Scientist: This site on a rhodanese domain-containing protein from Erysipelotrichaceae mixes an exposed strand edge with aromatic rings, methionines and acidic side chains. How does a nanobody satisfy the polar groups while covering the greasy ones?

The target is: MDNTYKTYDTDKLVEQAQRAGTPIVDVRPKEMYAEGHIPGAVNIPLADMETADVKPGSVLYCMTGYHAGLAEEVLHKRGIRATDIGGMDFYHGPVEK

The starting nanobody is: EVQLVESGGGVVQPGGSLRLSCAASGFTFSIYLMAWYRQAAGIERELIASIDDNGKKRYVDSVKGRFTISRDNSENTMYLQMNSLRAEDTGLYYCARLEQDDPYKRYWGQGTLVTVSS

The predicted pose of the binder on its target:
């Protein structure tokens, strides 16, 4: 139990996704997305993950990775491949509105 | 009232170790996401590590293998074991309680200073 952990190189993973055209999904509430998000990200809040149309292969982020991890679990149960890449608190790149 | 009190900071040589503690009071510690942030001079606070109520740990990649976050819910205390310290680890380390339902709302301690001097 205590050996379970994740590490994030959110900056590198975002850069890789942007270069490859991989969908980047911001799982934060709409208001937080509107105040600033990773360039090119679309907003699909965690609350909508049970039904939202999420492209397979998407990378997911929030503030700390906590909610992105929950979204990843929901999507995996729906058979949708997606990867939690951390969050804004690990991210040091450009921010768009 | 929520209180977070950090301790264990100090001056250490590169390659050295420190163990930070965060004593928590005024809330049900065991059910909250807890975190350590670091602030170097002239830089915004950055998330270093977090530990959730199930004990799952998250780290920024730059501290992988060197830092270990832990919690002792019976003592209402969170820890950060920092090994193989480098000059770039110098900064003010803050304990934080994170709100799972309001990700902008954080409760902060006063910080404990870590100086890694060559």
């Amino acid at each position: 139990m205590d050996n379970t952990y994740k590490t994030y190189d959110t900056d590198k993973l975002v850069e890789q996704a942007q270069r490859a055209g991989t969908p980047i999904v911001d799982v934060r509430p709409k208001e937080m997305y509107a105040e600033g998000h990773i360039p090119g990200a679309v907003n699909i809040p965690l609350a909508d993950m049970e039904t939202a149309d999420v492209k397979p292969g998407s990378v997911l982020y929030c503030m700390t990775g906590y909610h992105a991890g929950l979204a990843e679990e929901v999507l995996h149960k729906r058979g949708i491949r997606a990867t939690d890449i951390g969050g804004m608190d690990f991210y040091h790149g450009p921010v768009e509105k | 009232e929520v209180q977070l009190v950090e301790s264990g900071g100090g001056v250490v040589q590169p390659g050295g170790s420190l163990r930070l503690s965060c004593a928590a009071s005024g809330f049900t510690f065991s059910i909250y996401l807890m975190a350590w942030y670091r602030q170097a001079a002239g830089i915004e606070r950055e998330l270093i590590a977090s530990i959730d109520d199930n004990g799952k740990k998250r780290y920024v990649d730059s501290v992988k293998g060197r830092f270990t976050i832990s919690r002792d819910n019976s003592e209402n205390t969170m820890y950060l074991q920092m090994n193989s310290l480098r000059a770039e680890d110098t900064g003010l380390y803050y304990c934080a309680r994170l709100e799972q339902d309001d990700p902008y709302k954080r409760y902060w301690g006063q910080g404990t200073l870590v100086t890694v001097s060559s």

Colleague: We can compare variants, each against the best design so far, called the reference. All structures and binding effects here are computed estimates that no experiment has checked. Numbering runs sequentially along each chain, with no antibody scheme.

Scientist: The first round is R58L. In the binder's CDR2, Arg58 hydrogen-bonds to target Tyr8 and lies against Tyr8, Gly65 and Tyr66. What does leucine do?

Colleague: It is predicted to impair binding severely, and no reliable complex emerges. Leucine offers a hydrocarbon surface, but probably lacks the reach and hydrogen bonding needed here.

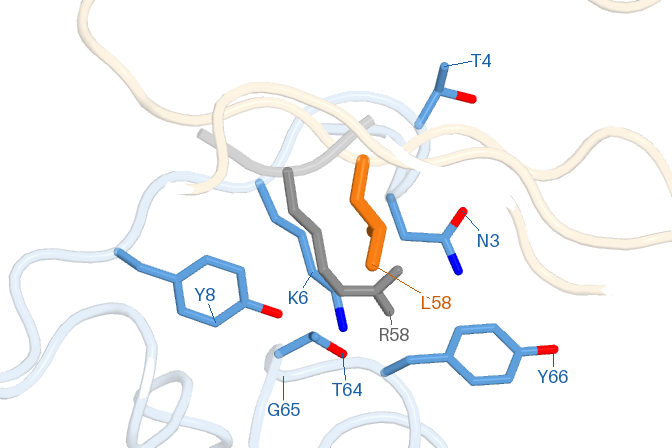
R58L, with the old side chain gray, the new one orange and target residues blue, including Tyr8, Gly65 and Tyr66. These views use one predicted model apiece and draw its polar contacts as dashes; the text counts only contacts that most of the models share.

Scientist: And R58K, at the same spot beside target Tyr8?

Colleague: Lysine is also predicted to diminish binding greatly, leaving the binder's placement uncertain. Positive charge alone seems insufficient, which points to arginine's flat guanidinium group.

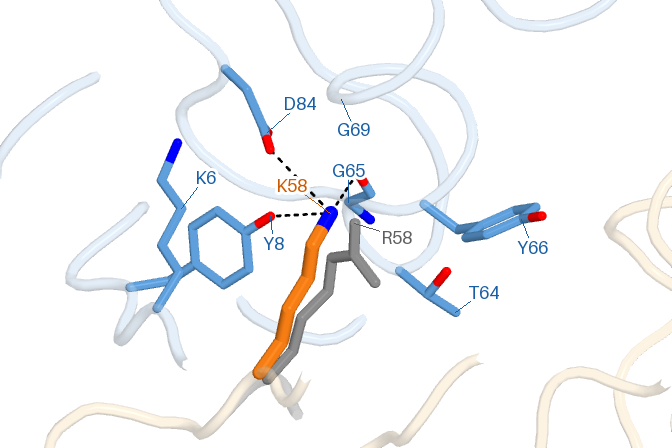
R58K beside target Tyr8, Gly65 and Tyr66.

Scientist: In CDR3, Arg106 forms a salt bridge with target Asp89. What about R106Y?

Colleague: That is predicted to impair binding sharply, with no dependable pose. Tyrosine is neutral, so the lost charge pairing is the likely cost.

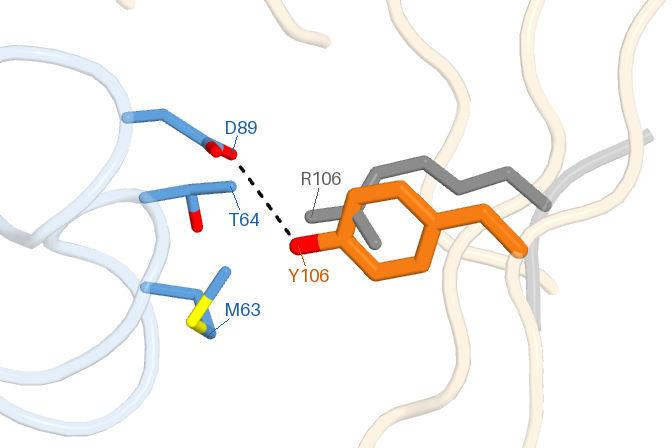
R106Y near target Met63, Thr64 and Asp89.

Scientist: Binder Tyr59 rests on target Tyr5, and its backbone pairs with those of Lys6 and Tyr8. How does Y59V fare?

Colleague: It is predicted to diminish binding. Valine keeps those contacts, and binder Arg58 gains a hydrogen bond to the backbone of target Gly65, so the contacts alone don't explain the drop. Perhaps valine covers Tyr5 less fully than a ring does.

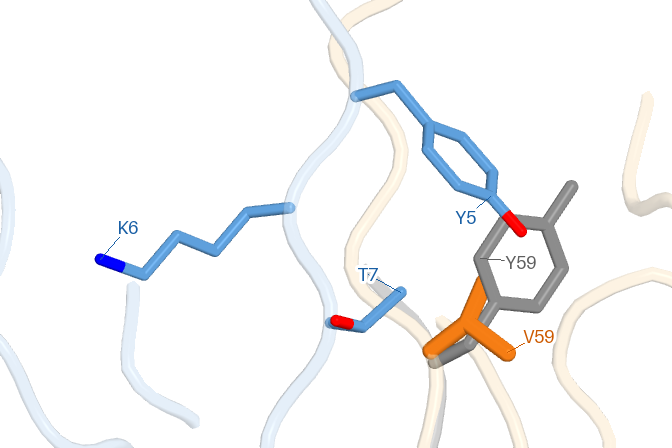
Y59V alongside target Tyr5, Lys6 and Thr7.

Scientist: Nearby in CDR2, Lys56 leans on target Thr4. What happens with K56N?

Colleague: The substitution is predicted to impair binding heavily, and the complex cannot be modelled with confidence. That modest contact hardly accounts for it, though lysine's length or charge may matter.

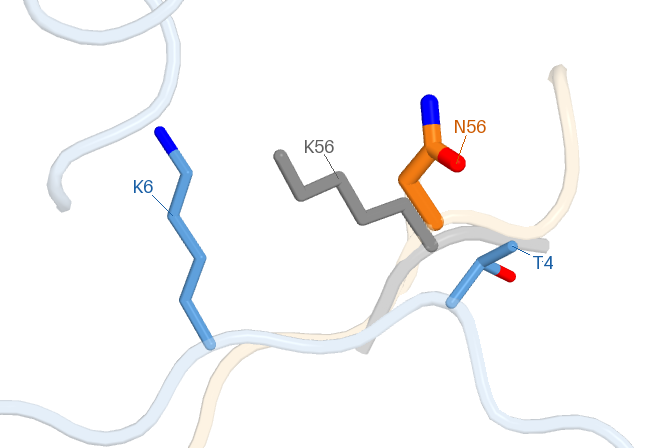
K56N near target Thr4 and Lys6.

Scientist: Leu33 in CDR1 sits against target Tyr66. What does L33Y give?

Colleague: It is predicted to diminish binding severely. There is no trustworthy pose to inspect, but a larger ring might crowd Tyr66, which binder Asp52 and Arg58 also touch.

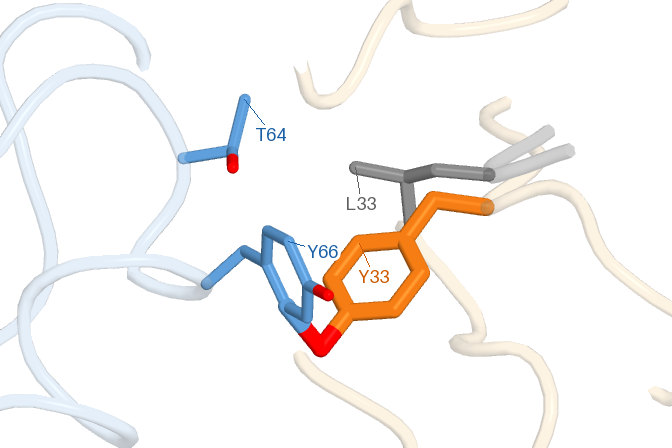
L33Y beside target Thr64 and Tyr66.

Scientist: Tyr104 in CDR3 touches target Met32 and hydrogen-bonds to Glu35. And Y104W?

Colleague: Binding is predicted to stay about the same, so the reference keeps tyrosine. Tryptophan lies against both target residues without the hydrogen bond, suggesting that the bond contributes little or that extra packing offsets its loss.

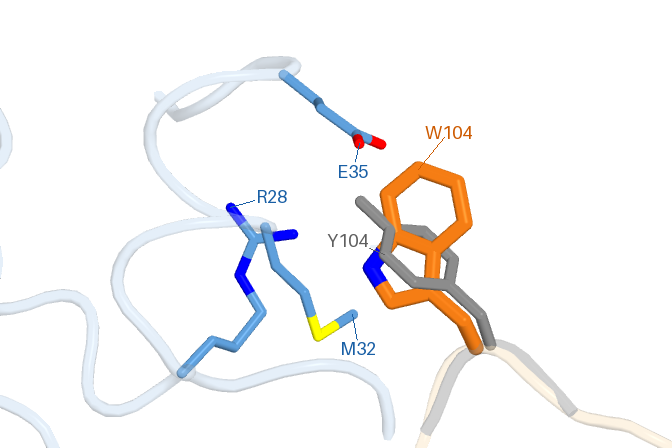
Y104W with target Arg28, Met32 and Glu35.

Scientist: Back to binder Arg106 and its salt bridge to target Asp89. How about R106Q?

Colleague: Glutamine is predicted to impair binding greatly, and no clear docking results. It can donate hydrogen bonds, but polarity apparently cannot replace arginine's charge and reach.

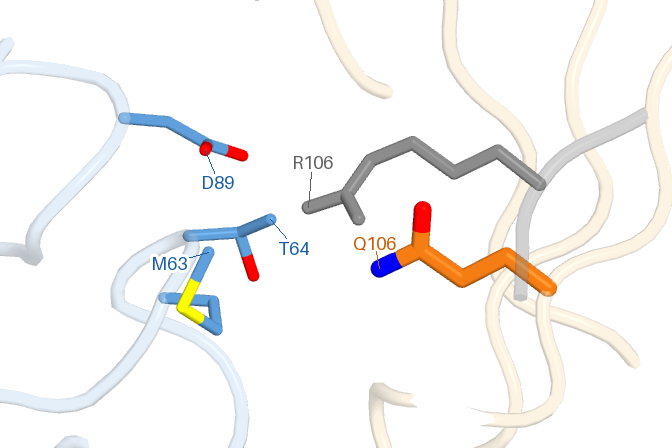
R106Q near target Met63, Thr64 and Asp89.

Scientist: R58V changes the binder arginine that spans target Tyr8, Gly65 and Tyr66. What follows?

Colleague: It is predicted to diminish binding sharply, without a credible pose. Short, branched valine presumably can neither span that surface nor bond to Tyr8.

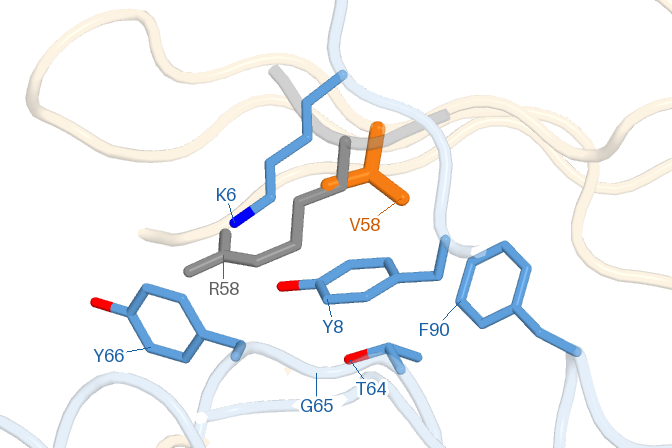
R58V among target Tyr8, Gly65, Tyr66 and Phe90.

Scientist: Binder Lys57 makes backbone-to-backbone hydrogen bonds with target Thr4 and Lys6, and lies along Tyr5. What about K57Y?

Colleague: Tyrosine is predicted to impair binding severely, and the arrangement of the chains becomes uncertain. It has the same backbone groups to offer, so the side chain seems to matter too.

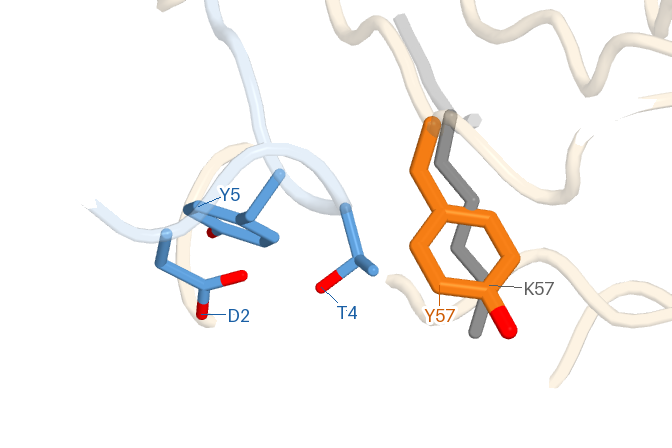
K57Y near target Asp2, Thr4 and Tyr5.

Scientist: And K57H, against that same stretch of the target?

Colleague: This too is predicted to diminish binding greatly, with no reliable complex. A ring may fit poorly beside target Tyr5, and histidine is mostly uncharged at neutral pH.

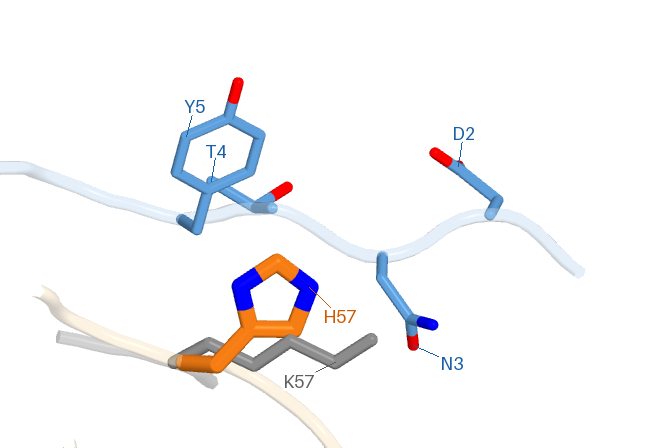
K57H with target Asp2, Asn3, Thr4 and Tyr5.

Scientist: R106I puts isoleucine in place of the binder's partner for target Asp89. How does that round go?

Colleague: It is predicted to impair binding heavily, and yields no convincing pose. Aromatic, polar and aliphatic replacements all lack the positive charge, making the salt bridge the simplest explanation.

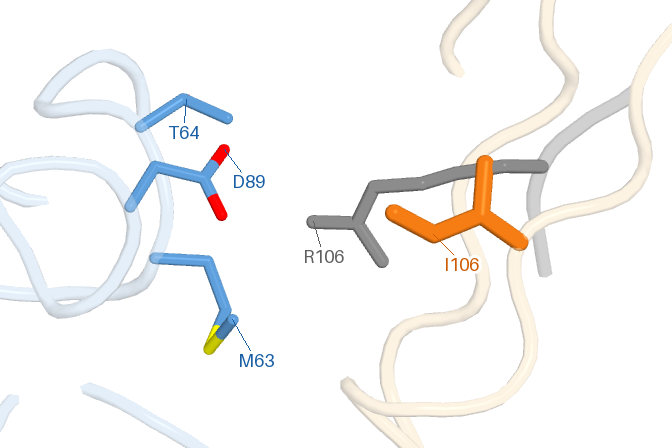
R106I near target Met63, Thr64 and Asp89.

Scientist: What of K57S, where the binder's lysine touches target Tyr5 and pairs with Thr4 and Lys6?

Colleague: Serine is predicted to diminish binding, though less than the rings do. The backbone bonds and Tyr5 contact survive. A small residue may preserve the pairing while missing some benefit of lysine's length or charge. The starting design remains the reference.

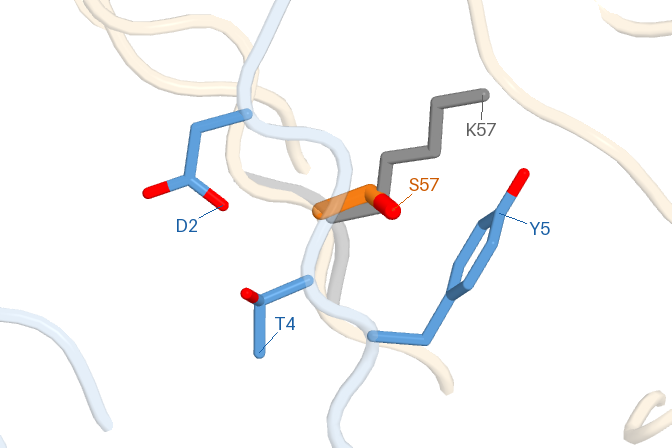
K57S beside target Asp2, Thr4 and Tyr5.

Scientist: Pro103 in CDR3 nestles against target Met32 and Met63. What does P103A do?

Colleague: It is predicted to improve binding, and becomes the reference. Alanine only grazes Met63, so added contact is no explanation. Removing proline's backbone constraint may let the loop settle more comfortably.

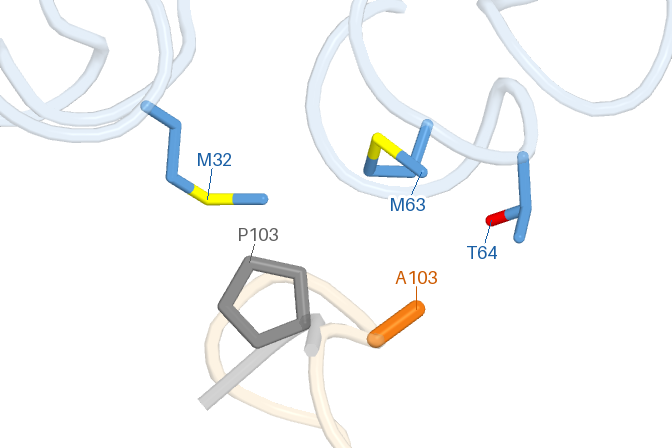
P103A with target Met32, Met63 and Thr64.

Scientist: On that background, L33S changes the binder leucine resting on target Tyr66. What is the result?

Colleague: Serine is predicted to impair binding severely, with no dependable placement. It probably leaves Tyr66 poorly covered. Taken with L33Y, this suggests a need for a medium-sized nonpolar side chain, and Leu33 stays.

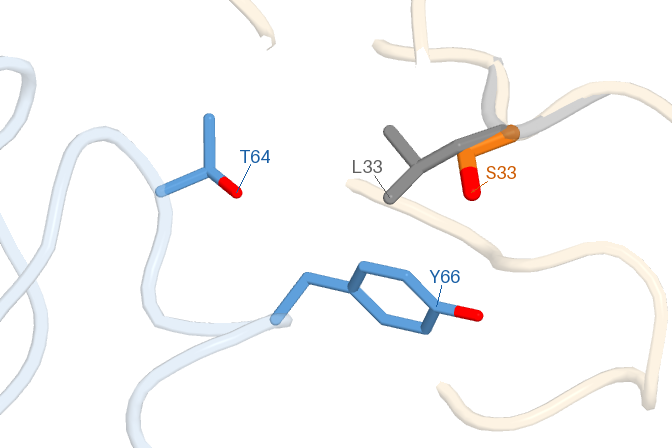
L33S, laid onto the earlier design's pose, near target Thr64 and Tyr66.

Scientist: In the reference, Gln100 of CDR3 has a hydrogen bond, involving backbone, with target His67. What about Q100E?

Colleague: The substitution is predicted to boost binding and is carried forward with Ala103. Glu100 lies against target Tyr66, and the His67 bond is gone. The side chains are similar in shape, so the carboxylate may suit this region better, though these contacts don't show why.

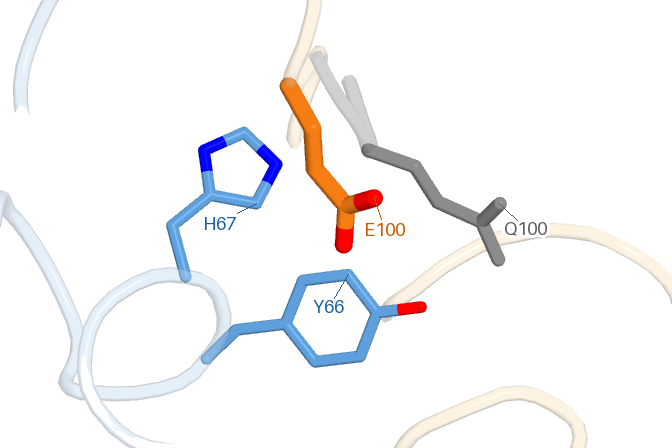
Q100E beside target Tyr66 and His67.

Scientist: Binder Tyr104 now touches target Met32 and Met63. How does Y104S compare?

Colleague: It is predicted to improve binding and joins the reference. Ser104 makes no lasting target contact, but binder Glu100 gains packing with target Cys62 and Met63 and a hydrogen bond to the Met63 backbone. Binder Leu47 loses its backbone bond to target Asp89. Since tryptophan changes little in the earlier background, removing bulk may be what lets Glu100 settle against the target loop.

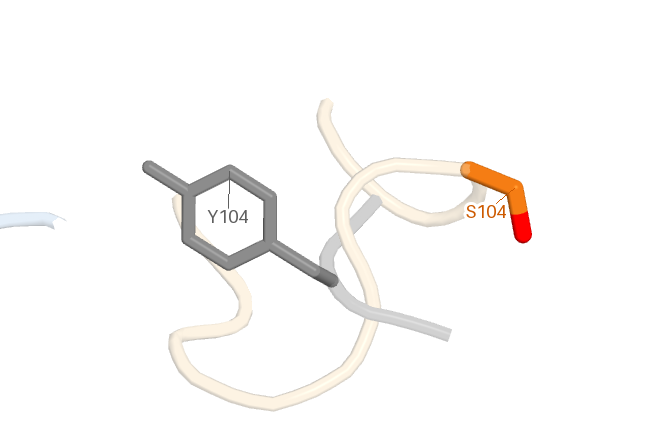
Y104S, with the old binder laid onto the new pose and no target residue close enough to draw.

Scientist: Which design ranks best overall?

Colleague: The one combining P103A, Q100E and Y104S, which is predicted to boost binding greatly over the start.

Its sequence is: EVQLVESGGGVVQPGGSLRLSCAASGFTFSIYLMAWYRQAAGIERELIASIDDNGKKRYVDSVKGRFTISRDNSENTMYLQMNSLRAEDTGLYYCARLEEDDASKRYWGQGTLVTVSS

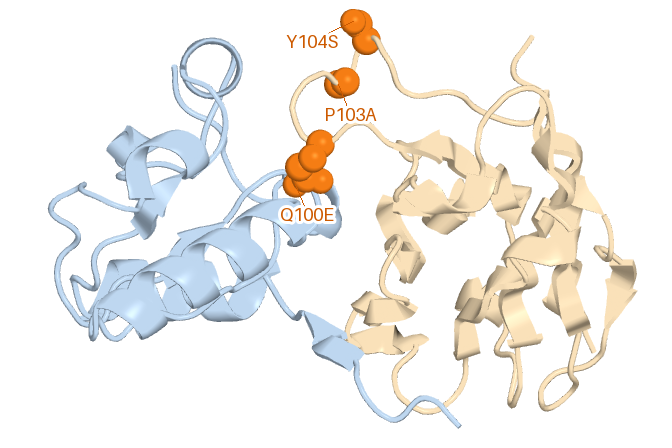
The whole final complex, with the target pale blue, the binder pale orange and the side chains changed by Q100E, P103A and Y104S as orange spheres.

Scientist: So what does this target want from a binder?

Colleague: The predictions favor backbone pairing along the target's strand, with binder Lys57, Tyr59 and Asp61 meeting target Lys6 and Tyr8. On the binder, they prefer a ring at 59, arginine at 58 and lysines at 56 and 57, although Lys56 has no clear contact in the best design. They also favor the nonpolar Leu33 against target Tyr66 and the charged Arg106 opposite target Asp89. Framework Tyr37, Leu47 and Val60 cover the target's Asp89 and Phe90 patch, though no substitution tests them.

In CDR3, they favor glutamate at 100, which in the best design hydrogen-bonds to target Met63 and Thr64, while binder Asp101 bonds to target His67. Small residues at 103 and 104 appear to give that arrangement room. The changes to avoid are neutralizing position 106, replacing Arg58 even with lysine, shortening Lys56 to asparagine, putting a ring at 57, and making position 33 either bulky or small and polar.